# Interface mutations in a nanobody designed against corrinoid adenosyltransferase

Target, a corrinoid adenosyltransferase from Pseudomonadota: MDSTPHHQQGIAMSSRKDEKTRINRVITRTGDDGQTGLADGSRVAKDHPRIEALGSLDELNSALGVLRAHPLDEDLDRLIENLQQWLFDIGGELAIPATATLTDAELVEIESQADLINAELPPLKEFVLPGGNADAAWCHHCRTVARRAERRLVTLAAEEKVNPVSLAILNRLGDLLFIMARLINLRAETPESQWVRREDR

Starting nanobody (VHH): EVQLVESGGGLVQPGRSLTLSCAASGFSIVRYLRGWYRQAPGKQRELVAAISSIIITYADSVKGRFTISRDNAKNSIYLQMNSLRPEDTALYYCAAGKKLSGNKSEYWGQGTQVTVSS

This is the structural model for those sequences.
Amino acid sequence: MDSTPHHQQGIAMSSRKDEKTRINRVITRTGDDGQTGLADGSRVAKDHPRIEALGSLDELNSALGVLRAHPLDEDLDRLIENLQQWLFDIGGELAIPATATLTDAELVEIESQADLINAELPPLKEFVLPGGNADAAWCHHCRTVARRAERRLVTLAAEEKVNPVSLAILNRLGDLLFIMARLINLRAETPESQWVRREDR
Amino acid sequence: EVQLVESGGGLVQPGRSLTLSCAASGFSIVRYLRGWYRQAPGKQRELVAAISSIIITYADSVKGRFTISRDNAKNSIYLQMNSLRPEDTALYYCAAGKKLSGNKSEYWGQGTQVTVSS
Repeated sequence: MDSTPHHQQGIAMSSRKDEKTRINRVITRTGDDGQTGLADGSRVAKDHPRIEALGSLDELNSALGVLRAHPLDEDLDRLIENLQQWLFDIGGELAIPATATLTDAELVEIESQADLINAELPPLKEFVLPGGNADAAWCHHCRTVARRAERRLVTLAAEEKVNPVSLAILNRLGDLLFIMARLINLRAETPESQWVRREDR
Repeated sequence: EVQLVESGGGLVQPGRSLTLSCAASGFSIVRYLRGWYRQAPGKQRELVAAISSIIITYADSVKGRFTISRDNAKNSIYLQMNSLRPEDTALYYCAAGKKLSGNKSEYWGQGTQVTVSS
């Protein structure tokens, strides 16, 4: 609970009861030279693999926020919010590499969610063209951003330790977002467009 | 025409079981969060159990005794009620909607009476 801020700006702060105010300055110039700070106080290039991974997780989480701005059913909204919490937790693990927050419990949970959704979806015989209802189309966009975030974590993991559970969760998230987009279209009674072989056009 | 029709209620002794059924017509129930609510005399209607494509939830008072299930091919949901107690006596309603909480569901059945008494 107590966490002295890792980044210090020379301002003496009370160590205790202003935890509710985590961020009190929005605009700084500390990144103008193409560098940025890490939680341990060191500075690295803004395109360092750790910074790329953090940024891609932030982008994914923001894209999920846009998805939630659609009039989603309550169960989908609650699921996505929970996924946003996990993405924030993964970001925390990357900011403080000695920290491993996510466990097999979350991995089992995301797999169970996928199983429950799949049980209600008809089988596919052809590739789906991403699209359909507006929220389903955006969900497909989130899927592709999740895939890119996964690639960034794989790149980082080649150089530094990354919680393997978090990497597995991100892999599952890509699959989950695919079937969530299918569920959204099913509920909206919006047919999913299927890829047609060139010889059949 | 949109309908939810409950069946399976009745008079049973404490400790016995009942299965409630709810069949939907005029719409596909898979598109909604679906559930069972109950209202005892003099009390407010309360959620008993709910099921969707994503979540299954139960009221604390029925956990471990009641099981909600679905059959999408029959456009139906069910409530298996085991180890029934007198306090389970209520009018049980099937409901479908976009929210699980409160009494804000888009469709409601007329209810089926369950009476648990020796």

The site on the target was largely helical, with a hydrophobic patch (L76, L79, I117, L183) among charged residues that included D73, E74, D75, E120, R187 and E189. Residues are numbered sequentially along each chain, not by an antibody scheme. All structures and mutational effects were computed, and none was measured experimentally.

Each variant was built on and compared with the template, the best design up to that point.

## CDR contacts along the acidic and hydrophobic surfaces

K99N replaced a CDR3 lysine that only grazed target E74. The variant was predicted to underperform the template in binding. It could not be placed reliably on the target, but the lost positive charge may have complemented this acidic stretch even without close contact.

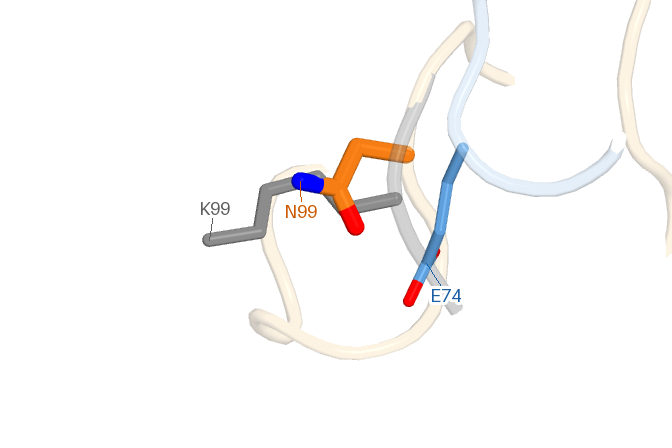
K99N is shown beside target E74, with the old side chain in gray, the new one in orange and target residues in blue. These views use one predicted model apiece and draw its polar contacts as dashes; only those that persist from model to model count as bonds in the text.

I54Y altered a CDR2 isoleucine that rested against target D75, L76, L79, I117 and L183. The modelled grip loosened. No dependable binding geometry emerged, possibly because the large, hydroxyl-bearing ring fitted the hydrophobic patch poorly.

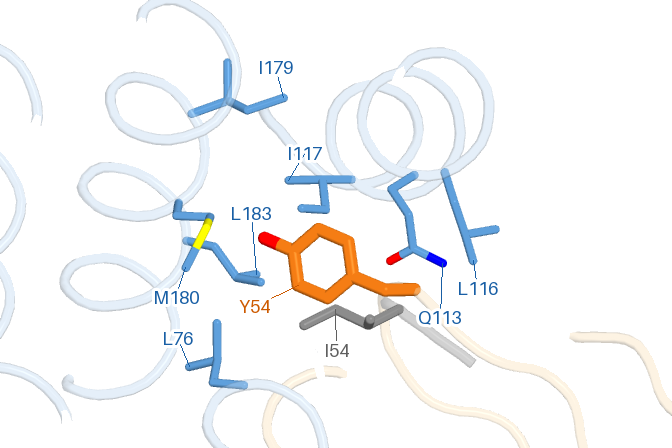
I54Y is overlaid on the template's pose near target L76, Q113, I117 and L183.

V30I and S105A changed a CDR1 valine lying against target E120 and a CDR3 serine with no lasting target contact. The binder bearing both was predicted to engage the target more tightly, and it became the template. I30 still touched target E120, and A105 remained out of contact. Binder L33 gained packing against target E74, and binder S101 a hydrogen bond to it. The loops may have settled differently, although neither mutation could be credited alone.

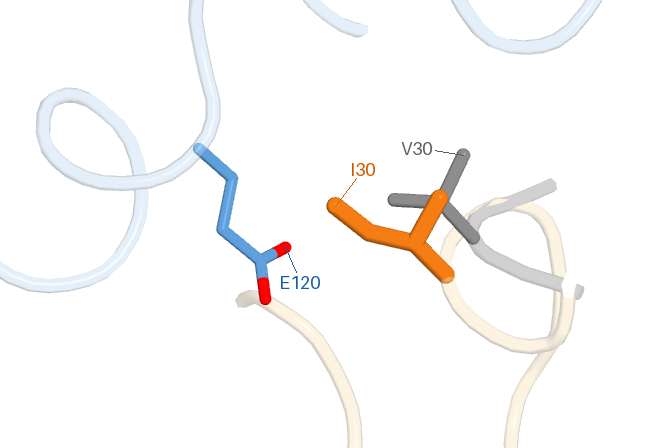
V30I is shown beside target E120.

S52K replaced a CDR2 serine that touched and hydrogen-bonded to target D75. Predicted binding fell far below the template's. The complex was too uncertain to assign contacts. Although lysine complements aspartate in charge, it was probably too long for a space where a short hydroxyl group already reached its partner.

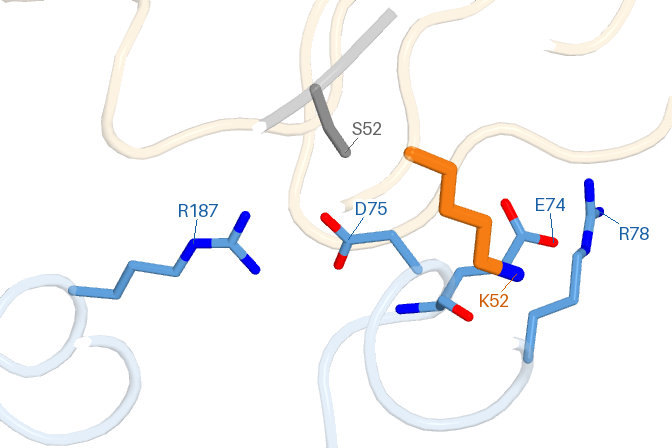
S52K is overlaid on the template's pose near target E74, D75, R78 and R187.

## CDR1 and the neighboring loops

R34N removed a CDR1 arginine that had formed a salt bridge with target E120 in the starting design but only brushed it in the template. The computed grip tightened greatly, and the mutation was carried forward. N34 made no persistent target contact. Binder I30 now reached target L186, while packing was lost between binder L33 and target E74 and between binder S52 and target D75. These changes did not readily explain so large a gain; removing a bulky side chain may have let CDR1 sit more favorably.

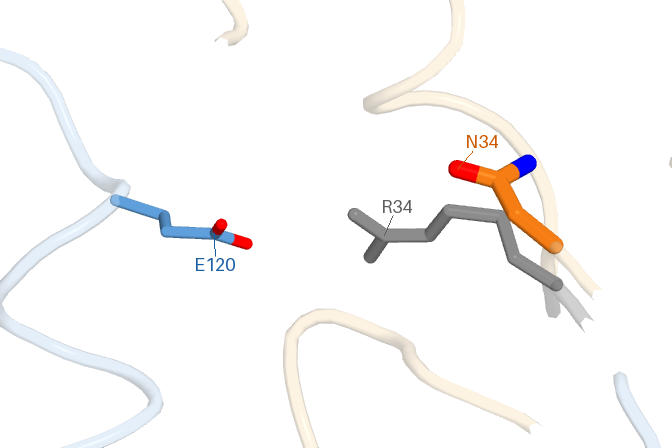
R34N is shown with target E120.

I30E was paired with S101H. The isoleucine had touched target E120 and L186, and the serine had hydrogen-bonded to target E74 through both backbone and side chain. This binder was expected to engage the target less tightly than the template did. H101 preserved the hydrogen bonds and added packing against E74, whereas E30 lost the isoleucine's contacts and brought a negative charge near target E120. Repulsion was a plausible cause, though the mutations were not separated.

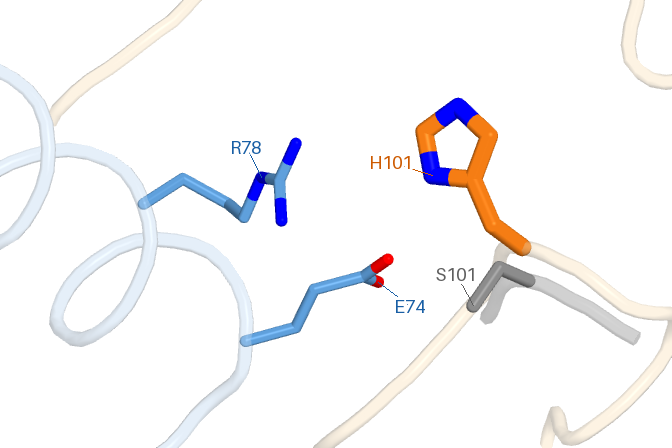
S101H is shown with target E74 and R78.

L33F enlarged a CDR1 leucine that lay against target D75. In predicted binding, the variant underperformed the template by a wide margin. F33 still touched D75, and binder I30 and S52 gained contacts. However, binder R31 lost its salt bridge and packing with target E189, and binder K98 lost its packing with target D73. The ring may have shifted the neighboring side chains away from these partners.

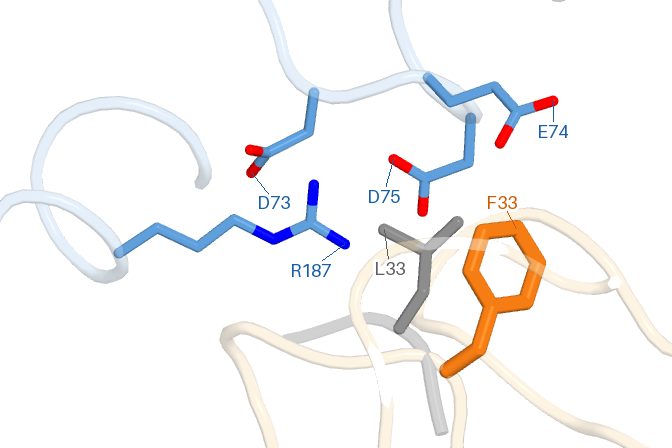
L33F is shown among target D73, E74, D75 and R187.

K99N and L100R changed adjacent CDR3 residues. The lysine by now leaned on target E74, to which the leucine's backbone was hydrogen-bonded. The modelled grip loosened greatly, and no reliable pose was obtained. K99N had been unfavorable alone in an earlier template and probably contributed, but the arginine's share was unknown.

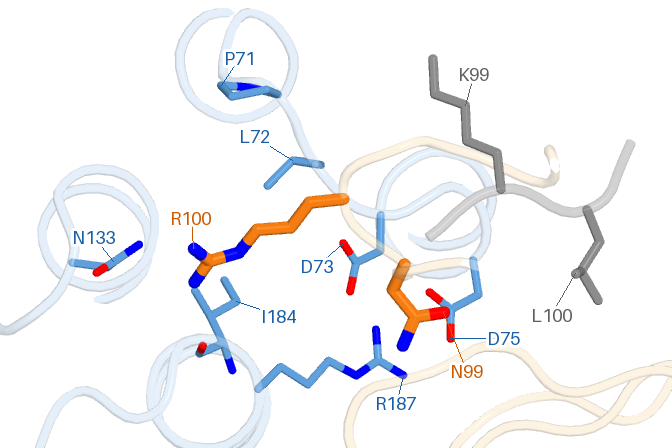
K99N and L100R are overlaid on the template's pose near target L72, D73, D75 and R187.

## CDR2 and its partners around the hydrophobic patch

L33A was combined with I54L. The leucine had touched target D75, while the isoleucine had covered D75 and the hydrophobic patch, with a backbone hydrogen bond to target Q113. The resulting binder was predicted to engage the target far less tightly than the template did. A33 made no stable contact, and L54 kept its partners except target L183. Despite some gains elsewhere, binder S53 also lost target L183, binder I30 lost target L186, and binder S101 lost its backbone bond to target E74. Poorer packing at either mutated position could have been responsible.

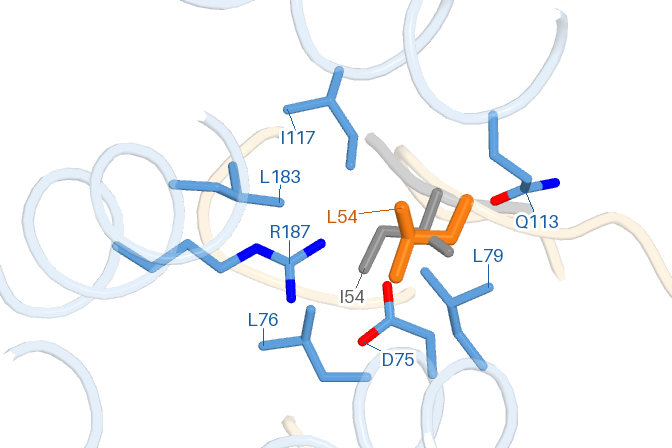
I54L is shown with target D75, L76, L79, Q113, I117 and L183.

T57D replaced a CDR2 threonine that had no consistent contact with the target. The variant outperformed the template in computed binding and took its place. D57 formed a salt bridge with target R78, suggesting that the gain came from matching a basic residue on an otherwise acid-rich surface.

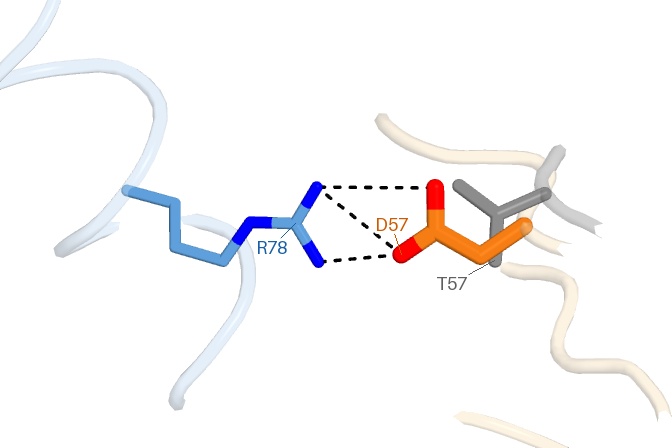
T57D is shown beside target R78.

R31K was introduced together with I54L. The arginine had touched target R187 and E189, hydrogen-bonding to the backbone of the former and forming a salt bridge with the latter, while the isoleucine occupied the hydrophobic patch. The predicted grip loosened. K31 retained the packing and salt bridge but not the hydrogen bond, and L54 again missed target L183. Either loss may have mattered, implying that conserving charge and hydrophobicity was insufficient when shape changed.

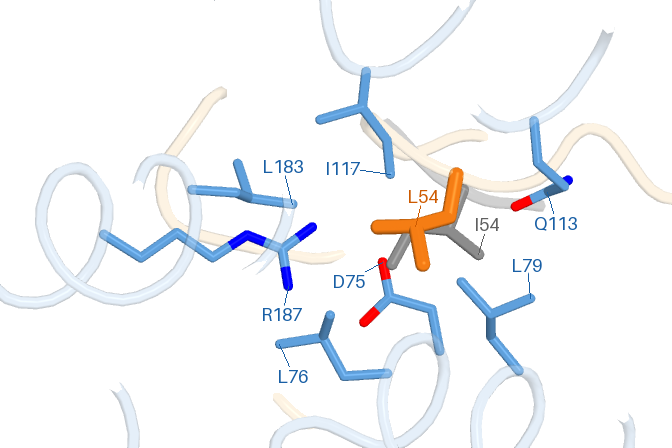
I54L is shown among target L76, L79, I117, L183 and R187.

I54R exchanged the same patch-covering isoleucine for arginine. The binder bearing it was expected to engage the target far less tightly than the template did. Its position on the target was uncertain, consistent with the cost of pressing a long, charged side chain against nonpolar residues.

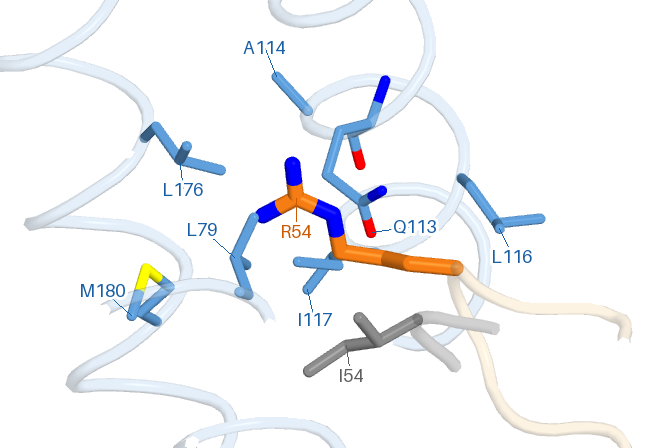
I54R is overlaid on the template's pose near target L79, Q113, L116 and I117.

## The charged rim and the center of the site

K99H replaced the CDR3 lysine resting on target E74. Predicted binding paralleled that of the template, which was retained. H99 also rested on E74. Because histidine is usually uncharged, this suggested that side-chain contact, more than charge, might distinguish both residues from asparagine here.

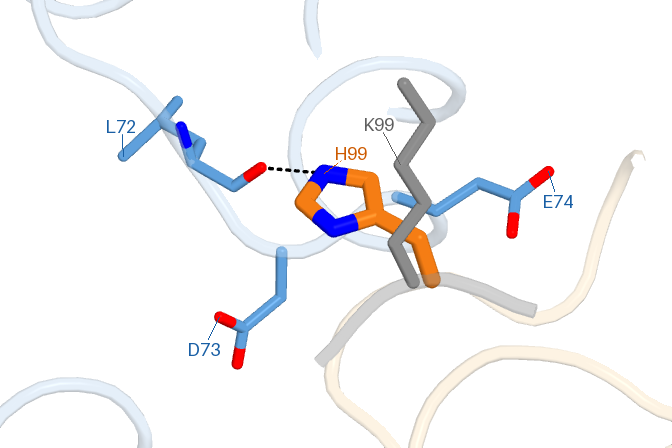
K99H is shown with target L72, D73 and E74.

R31W and L33K changed the arginine that held target R187 and E189 and the leucine adjoining target D75. The computed grip loosened greatly. No trustworthy arrangement of the complex was found. Tryptophan could not have kept the salt bridge, and lysine may have packed less well than leucine, but their separate effects were unresolved.

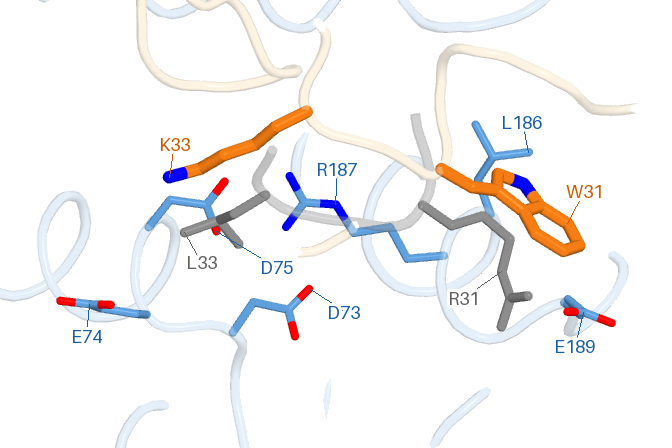
R31W and L33K are shown with target D73, E74, D75, L186, R187 and E189.

K98R altered a CDR3 lysine that lay against target D73, formed a salt bridge with it and shared a backbone-to-backbone hydrogen bond with target E74. This binder was predicted to engage the target about as tightly as the template did, and it was not adopted. R98 kept these interactions and added a hydrogen bond to the backbone of target R187, without evident benefit. Either basic side chain appeared sufficient.

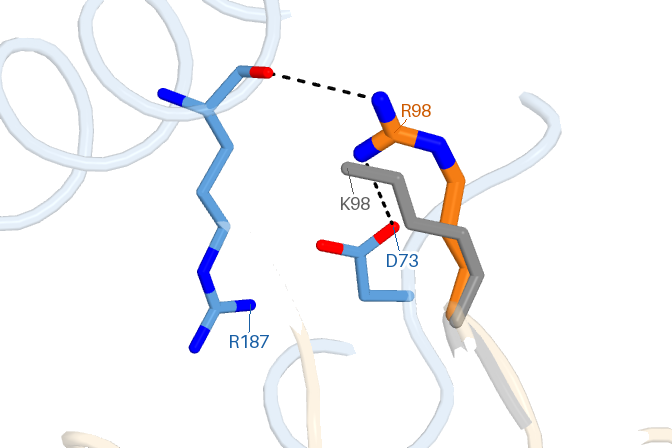
K98R is shown with target D73 and R187.

I54H placed histidine where isoleucine contacted target D75 and the hydrophobic patch. The variant greatly underperformed the template in modelled binding. Its contacts could not be assigned with confidence, but a flat, polar ring was probably a poor match for this aliphatic surface.

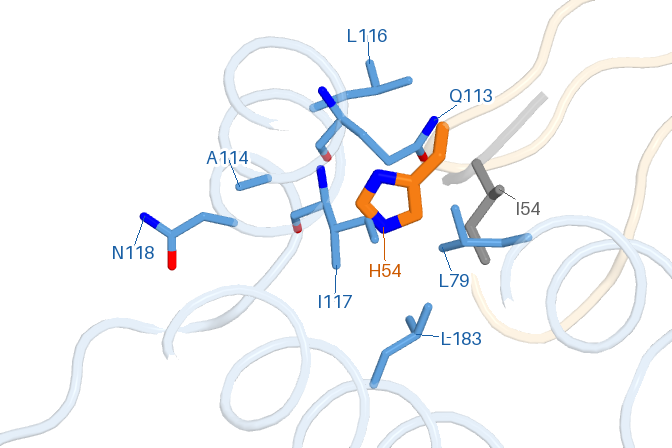
I54H is overlaid on the template's pose near target L79, Q113, I117 and L183.

## The interface as a whole

The best design carried V30I, R34N, T57D and S105A, and was predicted to bind far better than the starting nanobody.

Its sequence was: EVQLVESGGGLVQPGRSLTLSCAASGFSIIRYLNGWYRQAPGKQRELVAAISSIIIDYADSVKGRFTISRDNAKNSIYLQMNSLRPEDTALYYCAAGKKLSGNKAEYWGQGTQVTVSS

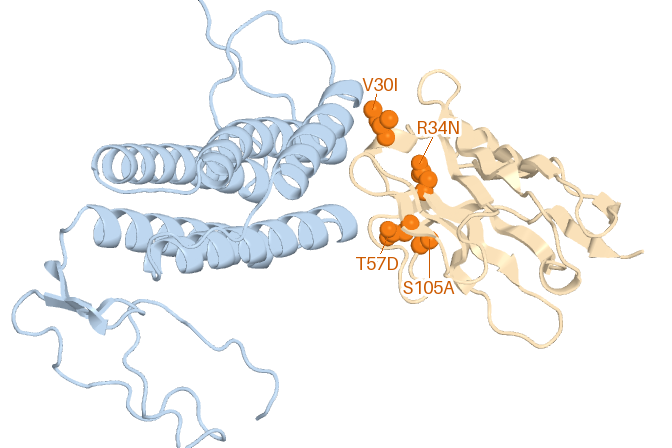
The final complex is shown with the target in pale blue, the binder in pale orange and the side chains that differ from the start as orange spheres.

The predictions favored a compact hydrophobic contact surrounded by complementary charges. Isoleucine suited binder position 54, on the target's hydrophobic patch. Tyrosine, arginine and histidine were each unfavorable there, while leucine appeared only in unfavorable double mutants. Nearby, serine was preferred to lysine at binder position 52 and leucine to phenylalanine at 33, both facing target D75. Binder I30 met target L186, and asparagine was strongly preferred to arginine at 34 despite lacking a lasting contact.

Around the rim, the favored design paired binder R31 with target E189, binder D57 with target R78, and binder K98 with target D73, where arginine served about equally well. Target E74 accepted lysine or histidine at binder position 99, along with hydrogen bonds from binder L100 and S101, and target E120 was held by binder S53, R70 and N72. The predictions argued against extra bulk at 33 and 52, polar or charged groups at 54 and asparagine at 99. Less certainly, because the evidence came from double mutants, they also disfavored an acid at 30 and the replacement of R31.